Side-chain substitutions in a minibinder against an OmpR/PhoB-type protein

The target was an OmpR/PhoB-type domain-containing protein from Rhodovulum strictum, and the sequence used may represent just one domain of it. The site was a largely helical surface with a nonpolar stretch and charged residues around it.

Target sequence: MMQPRVSRAQLEAAAGRGLCPQRLADEIGIHRQSVARAMVRHGVALPNGKAGRDPMLELRETVMDLRPADAVDLLLSVVADLAGQDDDRVGNGLGLTRMQRALFCALYRREGQVIPHTALYAALWPGVDEPRADCSAKVLVCSLRKALSGLARVEPVFGEGYRLVREDGVVFSWETDR

The starting binder had 75 residues and three helices: MPDDFFDFLYFFASYFAEHRDKDEEESDETKKLREKAIKMIEKLIKAKRNGKKGVREEIIRFLRFFLLFFLIFFR

The two are predicted to dock like this:
Amino acid sequence: MMQPRVSRAQLEAAAGRGLCPQRLADEIGIHRQSVARAMVRHGVALPNGKAGRDPMLELRETVMDLRPADAVDLLLSVVADLAGQDDDRVGNGLGLTRMQRALFCALYRREGQVIPHTALYAALWPGVDEPRADCSAKVLVCSLRKALSGLARVEPVFGEGYRLVREDGVVFSWETDR
Amino acid sequence: MPDDFFDFLYFFASYFAEHRDKDEEESDETKKLREKAIKMIEKLIKAKRNGKKGVREEIIRFLRFFLLFFLIFFR
């Protein structure tokens, strides 16, 4: 059974404190597999003995110790996390700020599809339960449009959200392998 | 990415696996399938670092593997 997500900040703080995966799970009150899932999702090693434990080694040990149904659940969850993650190179060369990159990646991941306002808010401010009163997503969209000039448009869809639409023939720098 | 397809596989596999786990000891064959799944996740991570060209292919390979694993598990 999966429990609340462990953030990158929580993992990095635990690494700095020298906590192993099991110790962190105990402190938060979650299962070890939730820590293993987060270590792979964020690519953060936690100590186990003298050297940091590789996330894939921790995942392997956890998967092999679980009941088959729980192992299946964990493996599918890890693949779903990875499939939903942004490529580290997405947005390179566009001069995006951290928040502009977050917005771009949220739109780019499902290019051409309408991304709801709630999904954009969750991507921009993870872990915040309520939207702030100001409309800061609108300001970010405006600034992102300037950065995408000639490459792509950020189209509003009334009452629903935004979508990224690429100009004809455009290939972003990170999409080429040369 | 077909998030709906991942949700379908998750629900389907979990639903049919729930009654096979009544403290029954797992066979060596299914343990080997878990190890293979881990190796495929390693390849998926490497594919993400190489950009879009490799990610879809590795996801498809994982999904095909998991369908076969599911059929073996519930044969």
């Amino acid at each position: 059974m999966m429990q609340p997500r462990v953030s990158r900040a929580q993992l990095e703080a635990a690494a700095g404190r020298g906590l192993c995966p099991q110790r962190l799970a105990d402190e938060i009150g979650i299962h070890r597999q939730s820590v293993a899932r987060a270590m792979v999702r964020h690519g953060v090693a936690l100590p186990n003995g003298k050297a940091g434990r590789d996330p894939m080694l921790e995942l392997r040990e956890t998967v092999m110790d679980l009941r088959p149904a729980d192992a299946v659940d964990l493996l599918l969850s890890v693949v779903a996390d990875l499939a939903g993650q942004d490529d580290d190179r997405v947005g390179n060369g566009l001069g995006l700020t951290r928040m502009q990159r977050a917005l771009f990646c949220a739109l780019y991941r499902r290019e051409g599809q309408v991304i709801p306002h709630t999904a954009l808010y969750a991507a921009l401010w993870p872990g915040v339960d309520e939207p702030r009163a100001d409309c800061s997503a609108k300001v970010l969209v405006c600034s992102l449009r300037k950065a995408l000039s000639g490459l792509a448009r950020v189209e509003p869809v009334f009452g629903e959200g935004y979508r990224l639409v690429r100009e004809d023939g455009v290939v972003f720098s990170w999409e080429t392998d040369r | 990415m077909p998030d709906d397809f991942f949700d379908f596989l998750y629900f389907f596999a979990s639903y049919f696996a729930e009654h096979r786990d009544k403290d029954e000891e797992e066979s060596d064959e299914t343990k080997k399938l878990r190890e293979k799944a881990i190796k495929m996740i390693e390849k998926l991570i490497k594919a993400k670092r190489n950009g879009k060209k490799g990610v879809r292919e590795e996801i498809i390979r994982f999904l095909r593997f998991f369908l076969l694993f599911f059929l073996i598990f519930f044969r």

In the starting model, the binder's second helix lay along target Met56, Leu59, Arg60, Val63 and Met64 and reached Leu75, Val78, Val79 and Leu82. The first and third helices brought aromatic side chains to target Val72, Leu76 and their neighbors. Every structure and outcome described here was computed, and none was measured. Each design was compared with the template, meaning the best design up to that point, and substituted residues always belong to the binder.

Design 1. Phe66→Gln came out behind the starting template in the prediction. The phenylalanine, in the third helix, had rested against target Val72 and Leu76, whereas the variant could not be placed reliably on the target. A polar amide is a poor partner for two aliphatic side chains, which may have contributed.

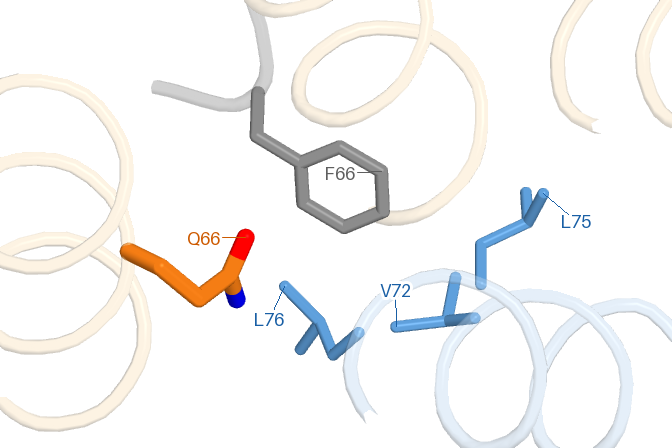
Phe66→Gln laid onto the template's pose near target Val72, Leu75 and Leu76, with the old side chain gray, the new one orange and the target's residues blue. The close-ups each come from a single predicted structure, whose polar contacts are dashed; the description keeps to bonds found in a majority of the models.

Design 2. With Ile45→His + Arg49→Pro + Phe66→Met, the binder came out behind in the prediction. In the template, Ile45 had lain against target Met56 and Leu82, Arg49 had only grazed target Arg89, and Phe66 had covered target Val72 and Leu76. No dependable pose emerged. Histidine brought polarity to a greasy patch and proline tends to disrupt a helix, but the three effects could not be separated.

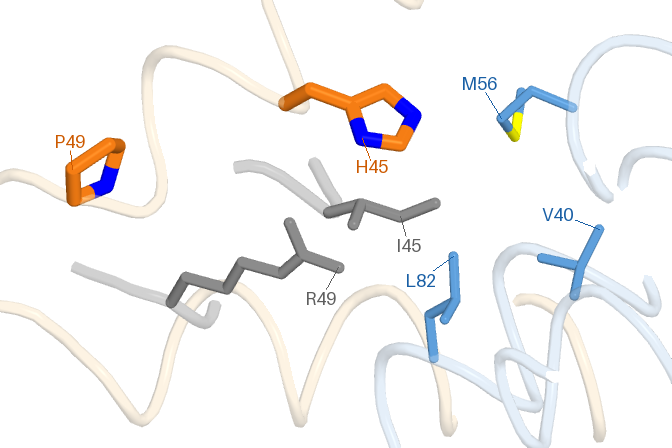
Ile45→His and Arg49→Pro laid onto the template's pose, with target Val40, Met56 and Leu82.

Design 3. Ala17→Ile + Leu44→Met + Phe66→Tyr also finished behind in the prediction. The original residues had touched target Ala69, Leu82, and Val72 with Leu76, respectively, and the variant's position was uncertain. Phe66 had now been replaced by a polar, a flexible nonpolar and an aromatic residue without gain, although only glutamine had been tested alone.

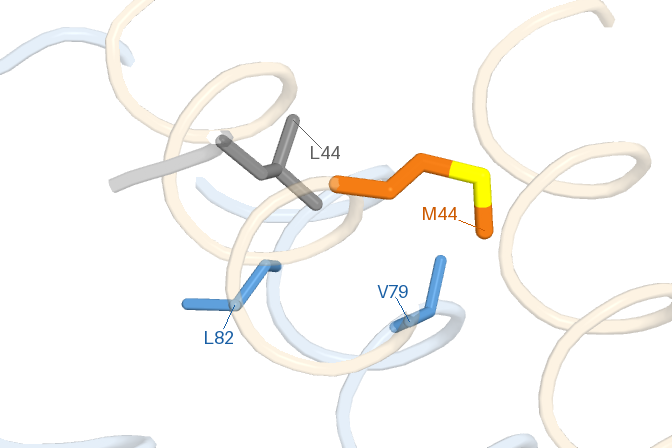
Leu44→Met laid onto the template's pose beside target Val79 and Leu82.

Design 4. The prediction put Glu42→Gly + Lys48→Phe + Asn50→Leu behind the template. All three sat in the second helix, where Glu42 had leaned on target Met56, Lys48 had hydrogen-bonded to the backbone of target Leu82 and Gln85, and Asn50 had brushed target Arg89. The variant had no trustworthy pose. Phenylalanine cannot donate lysine's side-chain hydrogen bonds, and glycine destabilizes helices, so either was a plausible cause.

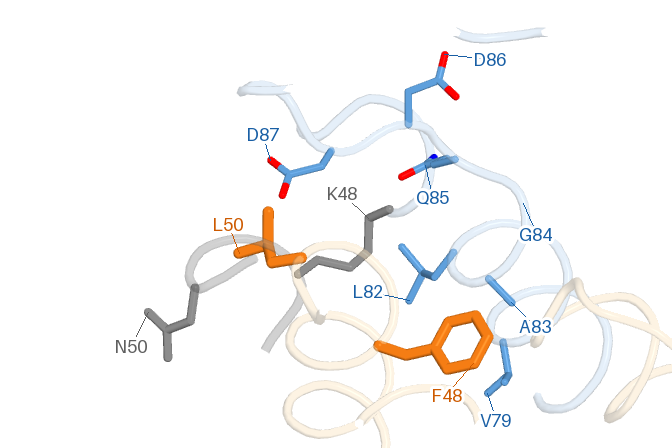
Lys48→Phe and Asn50→Leu laid onto the template's pose, with target residues including Leu82, Gln85 and Asp87.

Design 5. Met1→Tyr came out behind in the prediction. The binder's first residue had made no lasting contact with the target, yet changing it left the whole complex uncertain. The contacts did not explain this result.

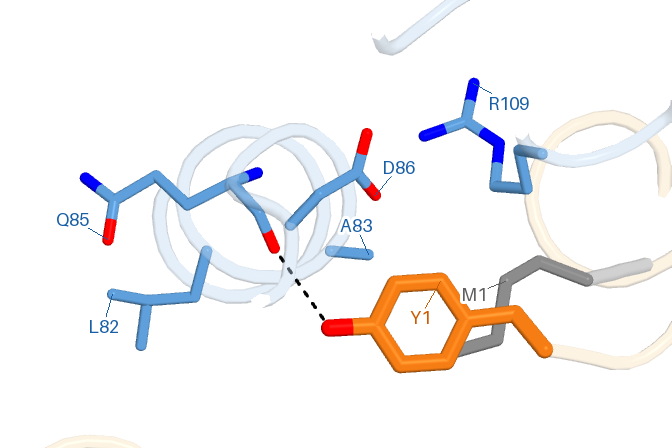
Met1→Tyr, with target Leu82, Ala83, Gln85, Asp86 and Arg109.

Design 6. Tyr10→Val + Asp21→Gly + Glu35→Leu fell behind in the prediction. Tyr10 had hydrogen-bonded to target Asp73, Asp21 had bonded to the backbone of target Ala69, and Glu35 had formed a salt bridge with target Arg60. None of the new side chains could make such polar interactions, and the binder found no clear placement. Which loss mattered was unresolved.

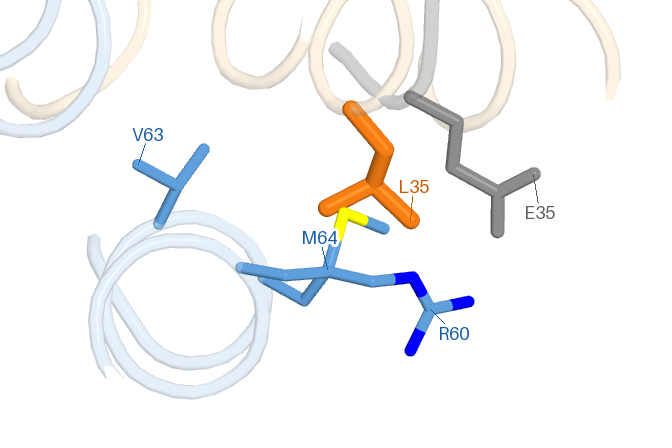
Glu35→Leu laid onto the template's pose near target Arg60, Val63 and Met64.

Design 7. After Phe69→Leu, the design came out behind in the prediction. The third-helix ring had touched target Val72, and with leucine the pose became unreliable. Leucine is still hydrophobic, so the smaller size or different shape may have mattered, either against the target or within the binder.

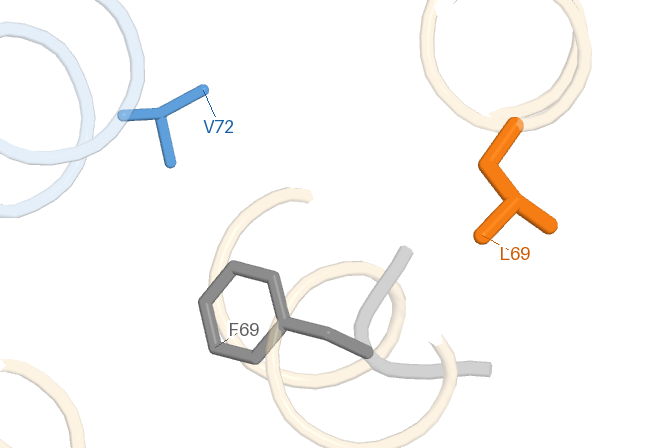
Phe69→Leu laid onto the template's pose next to target Val72.

Design 8. Ile41→Leu ended up behind the template in the prediction. Ile41 had sat in the middle of the second helix's nonpolar face, among target Met56, Leu59, Val78 and Val79. The variant could not be positioned with confidence. Because the two residues are isomers, one possible reading was that this spot suited the particular shape of isoleucine.

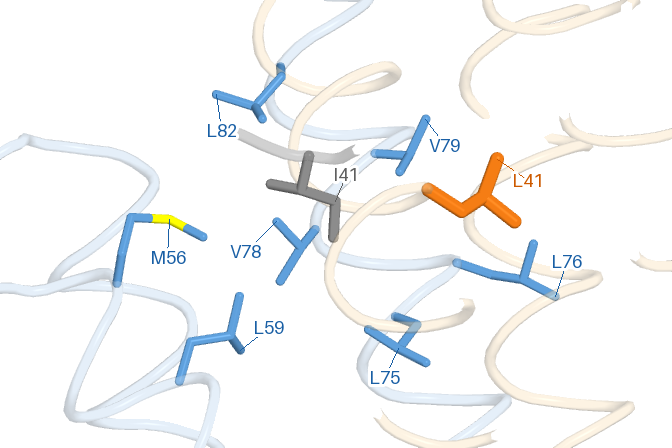
Ile41→Leu laid onto the template's pose among target residues including Met56, Leu59, Val78 and Val79.

Design 9. Lys22→Asp came out behind in the prediction. This charge reversal lay in a loop with no persistent target contact, but it too left the pose in doubt. Together with design 5, it suggested that the starting pose was easily upset, so losses from this template were weak evidence about any particular contact.

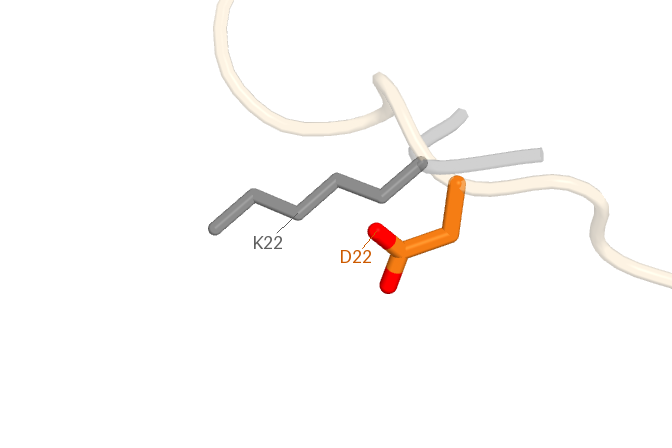
Lys22→Asp, with no target residue close enough to be drawn.

Design 10. For Arg34→Lys + Gly51→Asp + Phe66→Gln, the result was again behind in the prediction. Arg34 had hydrogen-bonded to the backbone of target Val63 and Leu66, and Gly51 had lain at the edge of contact with target Asp87 and Arg89. No reliable complex was obtained. Phe66→Gln had already lost ground alone, so the other two substitutions could not be judged from this design.

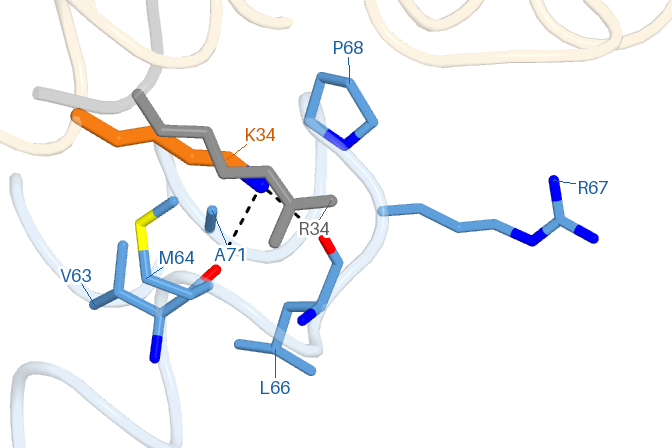
Arg34→Lys, with target residues including Val63, Met64, Leu66 and Ala71.

Design 11. Arg34→Lys alone came out far ahead in the prediction and gave the new template. Lysine kept the hydrogen bonds to the backbone of target Val63 and Leu66 and the contact with Val63 and Met64, while giving up Ala71. The pose shifted, and binder Thr30 met target Pro68. The compact ammonium group may have suited these backbone carbonyls better than arginine's broad guanidinium, though the contacts hardly explained so large a gain. In design 10, the accompanying substitutions had evidently masked this benefit.

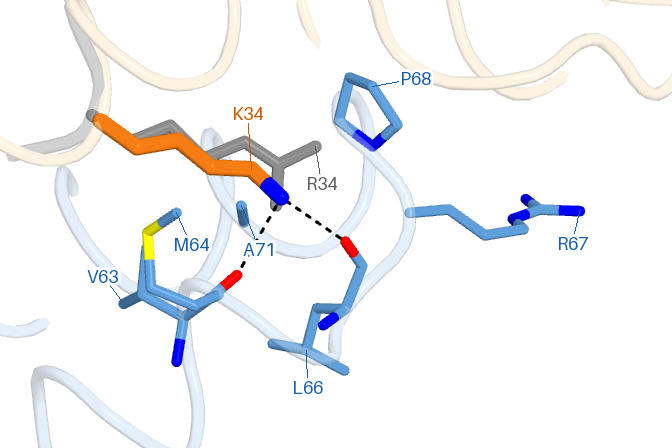
Arg34→Lys, with target residues including Val63, Met64, Leu66 and Pro68.

Design 12. Lys53→Thr + Gly54→Arg + Glu57→Asn came out far ahead in the prediction, and all three were carried forward into the template. None of these positions, at the start of the third helix, had held a steady target contact before. Now Thr53 hydrogen-bonded to target Asp87 and lay against Tyr108 and Arg109, and Asn57 bonded to the backbone of target Arg109. Arg54 remained unengaged. As the pose shifted again, binder Lys48 gained a salt bridge with target Asp87 and a bond to the backbone of Asp86, while binder Ile41 lost target Leu59. Short, neutral polar side chains appeared to suit this mixed-charge patch, but no single substitution could be credited.

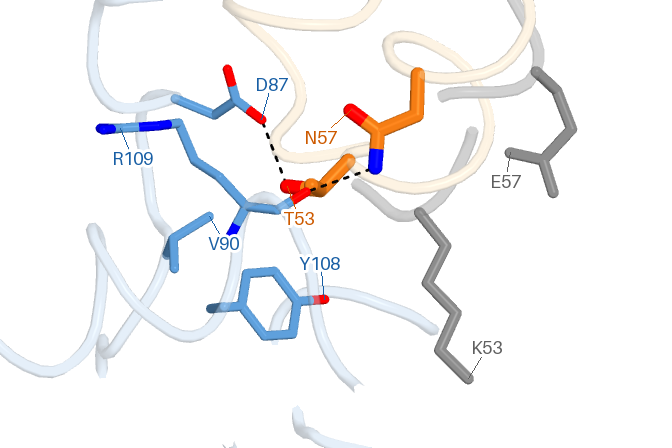
Lys53→Thr and Glu57→Asn, with the old binder laid onto the new pose near target Asp87, Val90, Tyr108 and Arg109.

Design 13. The prediction placed Lys31→Arg + Ile45→Tyr + Arg54→Lys far behind the new template. Arg31 made fuller contact with target Met64 than lysine had, and position 54 stayed clear of the target. Tyr45, however, left target Met56 and Leu82 for Val40, and binder Lys48 lost its bonds to the backbone of target Leu82, Gln85 and Asp86. The large ring probably did not fit isoleucine's place and disturbed the end of the helix, although it was not tested alone.

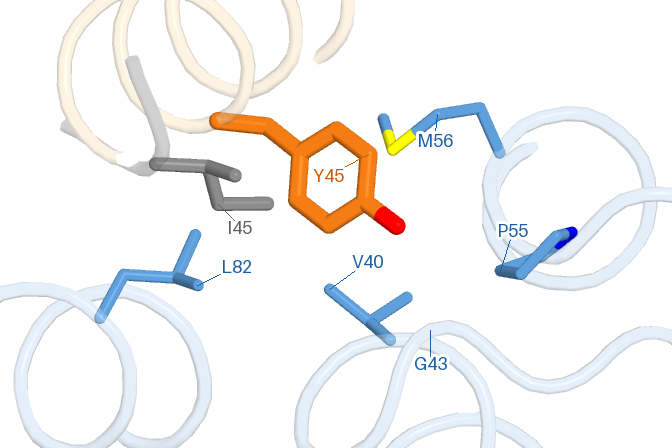
Ile45→Tyr, with target residues including Val40, Met56 and Leu82.

Design 14. Ile41→Thr + Thr53→Ile + Arg56→Gln came out far behind in the prediction. Ile41 had nestled among target Met56, Leu75, Val78 and Val79, and Thr53 had bonded to target Asp87. Binder Arg56, despite the nearby like charge of target Arg109, had formed a salt bridge with Asp87 and hydrogen bonds to the backbone of Ala83 and Gln85. The variant had no dependable pose. It put a hydroxyl into a nonpolar patch while removing a hydroxyl and a charge that had paired with Asp87, and any of these could have been costly.

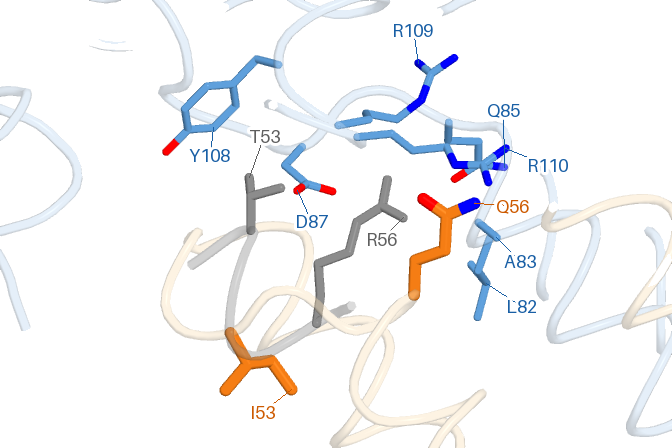
Arg56→Gln and Thr53→Ile laid onto the template's pose, with target residues including Ala83, Gln85, Asp87 and Arg109.

Design 15. With Tyr10→Phe + Ile45→Val + Leu67→Ala, the binder dropped far behind in the prediction. Position 10 made no steady contact in either this design or its template. Val45 only skimmed target Met56 and Leu82, and Ala67 kept target Leu76 but lost Val72 and Leu75. Binder Lys48 lost its Asp87 salt bridge and its bonds to the backbone of Leu82 and Gln85. New contacts, from binder Lys48 to target Gln85 and a salt bridge from binder Lys52 to target Asp177, did not compensate. The two shortened side chains probably left the nonpolar interface underfilled.

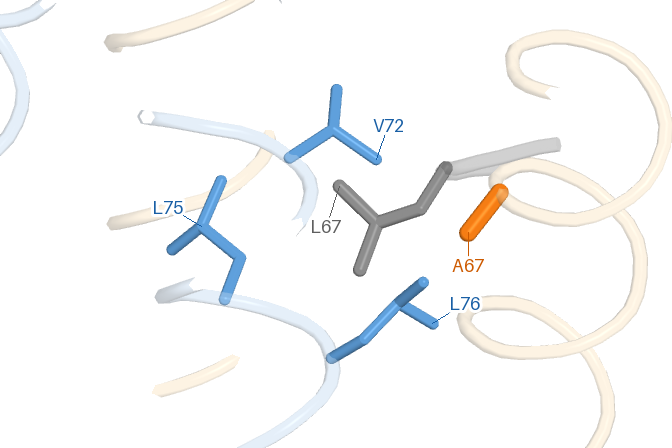
Leu67→Ala, with target Val72, Leu75 and Leu76.

Design 16. Leu71→Ala came out about level with the template in the prediction and was not kept. Alanine still touched target Val72, as leucine had. Elsewhere, binder Arg75 gained a salt bridge with target Asp73, and binder Ile41 lost target Leu75. This position near the end of the third helix apparently needed little bulk.

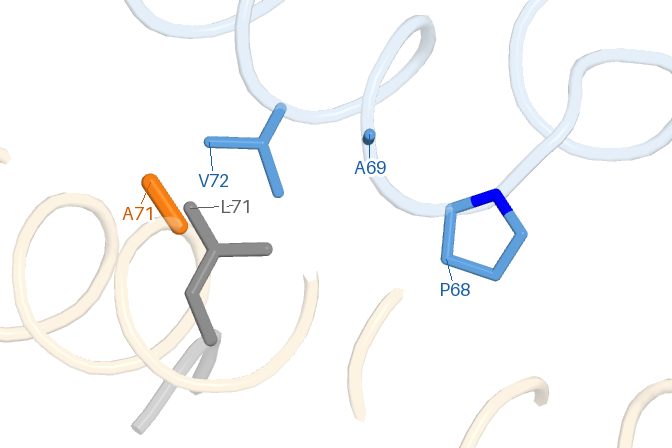
Leu71→Ala, with target Pro68, Ala69 and Val72.

The best design overall was design 12, carrying Arg34→Lys + Lys53→Thr + Gly54→Arg + Glu57→Asn. It came out far ahead of the start in the prediction, with a confidently modelled interface formed by the second and third helices and the loop between them.

Final sequence: MPDDFFDFLYFFASYFAEHRDKDEEESDETKKLKEKAIKMIEKLIKAKRNGKTRVRNEIIRFLRFFLLFFLIFFR

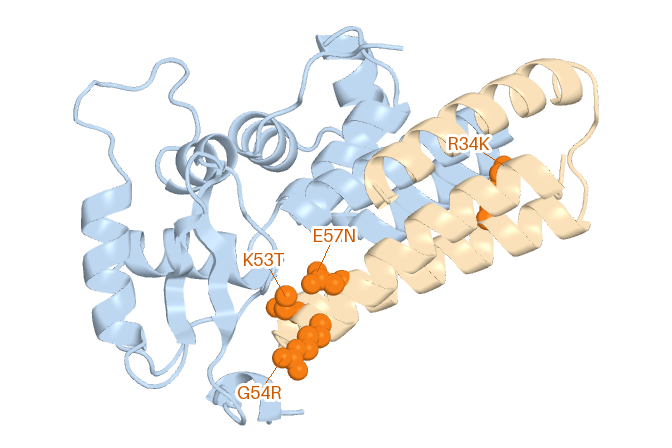
The whole final complex, with the target pale blue, the binder pale orange and the side chains that differ from the start shown as orange spheres.

Taken together, the predictions favored a closely fitted aliphatic center with polar anchors at both ends. In the center, binder Ile38, Ile41, Leu44 and Ile45 covered the target surface from Val63 and Met56 to Leu82, while Ile60, Leu63 and Leu67 covered target Ala83, Val79, Leu76, Leu75 and Val72. Isoleucine was preferred at 41 and 45, and a full-length leucine at 67, although the evidence for 45 and 67 came only from combined substitutions. Position 71 tolerated alanine.

At one end, the predictions favored lysine over arginine at binder position 34, facing the backbone of target Val63 and Leu66, with binder Glu35 beside target Arg60. At the other, they favored positive side chains at binder 48 and 56, for target Asp87 and the nearby backbone, and short neutral hydrogen-bonding residues at 53 and 57, for target Asp87 and Arg109. The changes to avoid, on this computed evidence, were enlarging, shrinking or adding polarity to the central aliphatic residues, and removing the hydrogen-bond donors around target Asp87.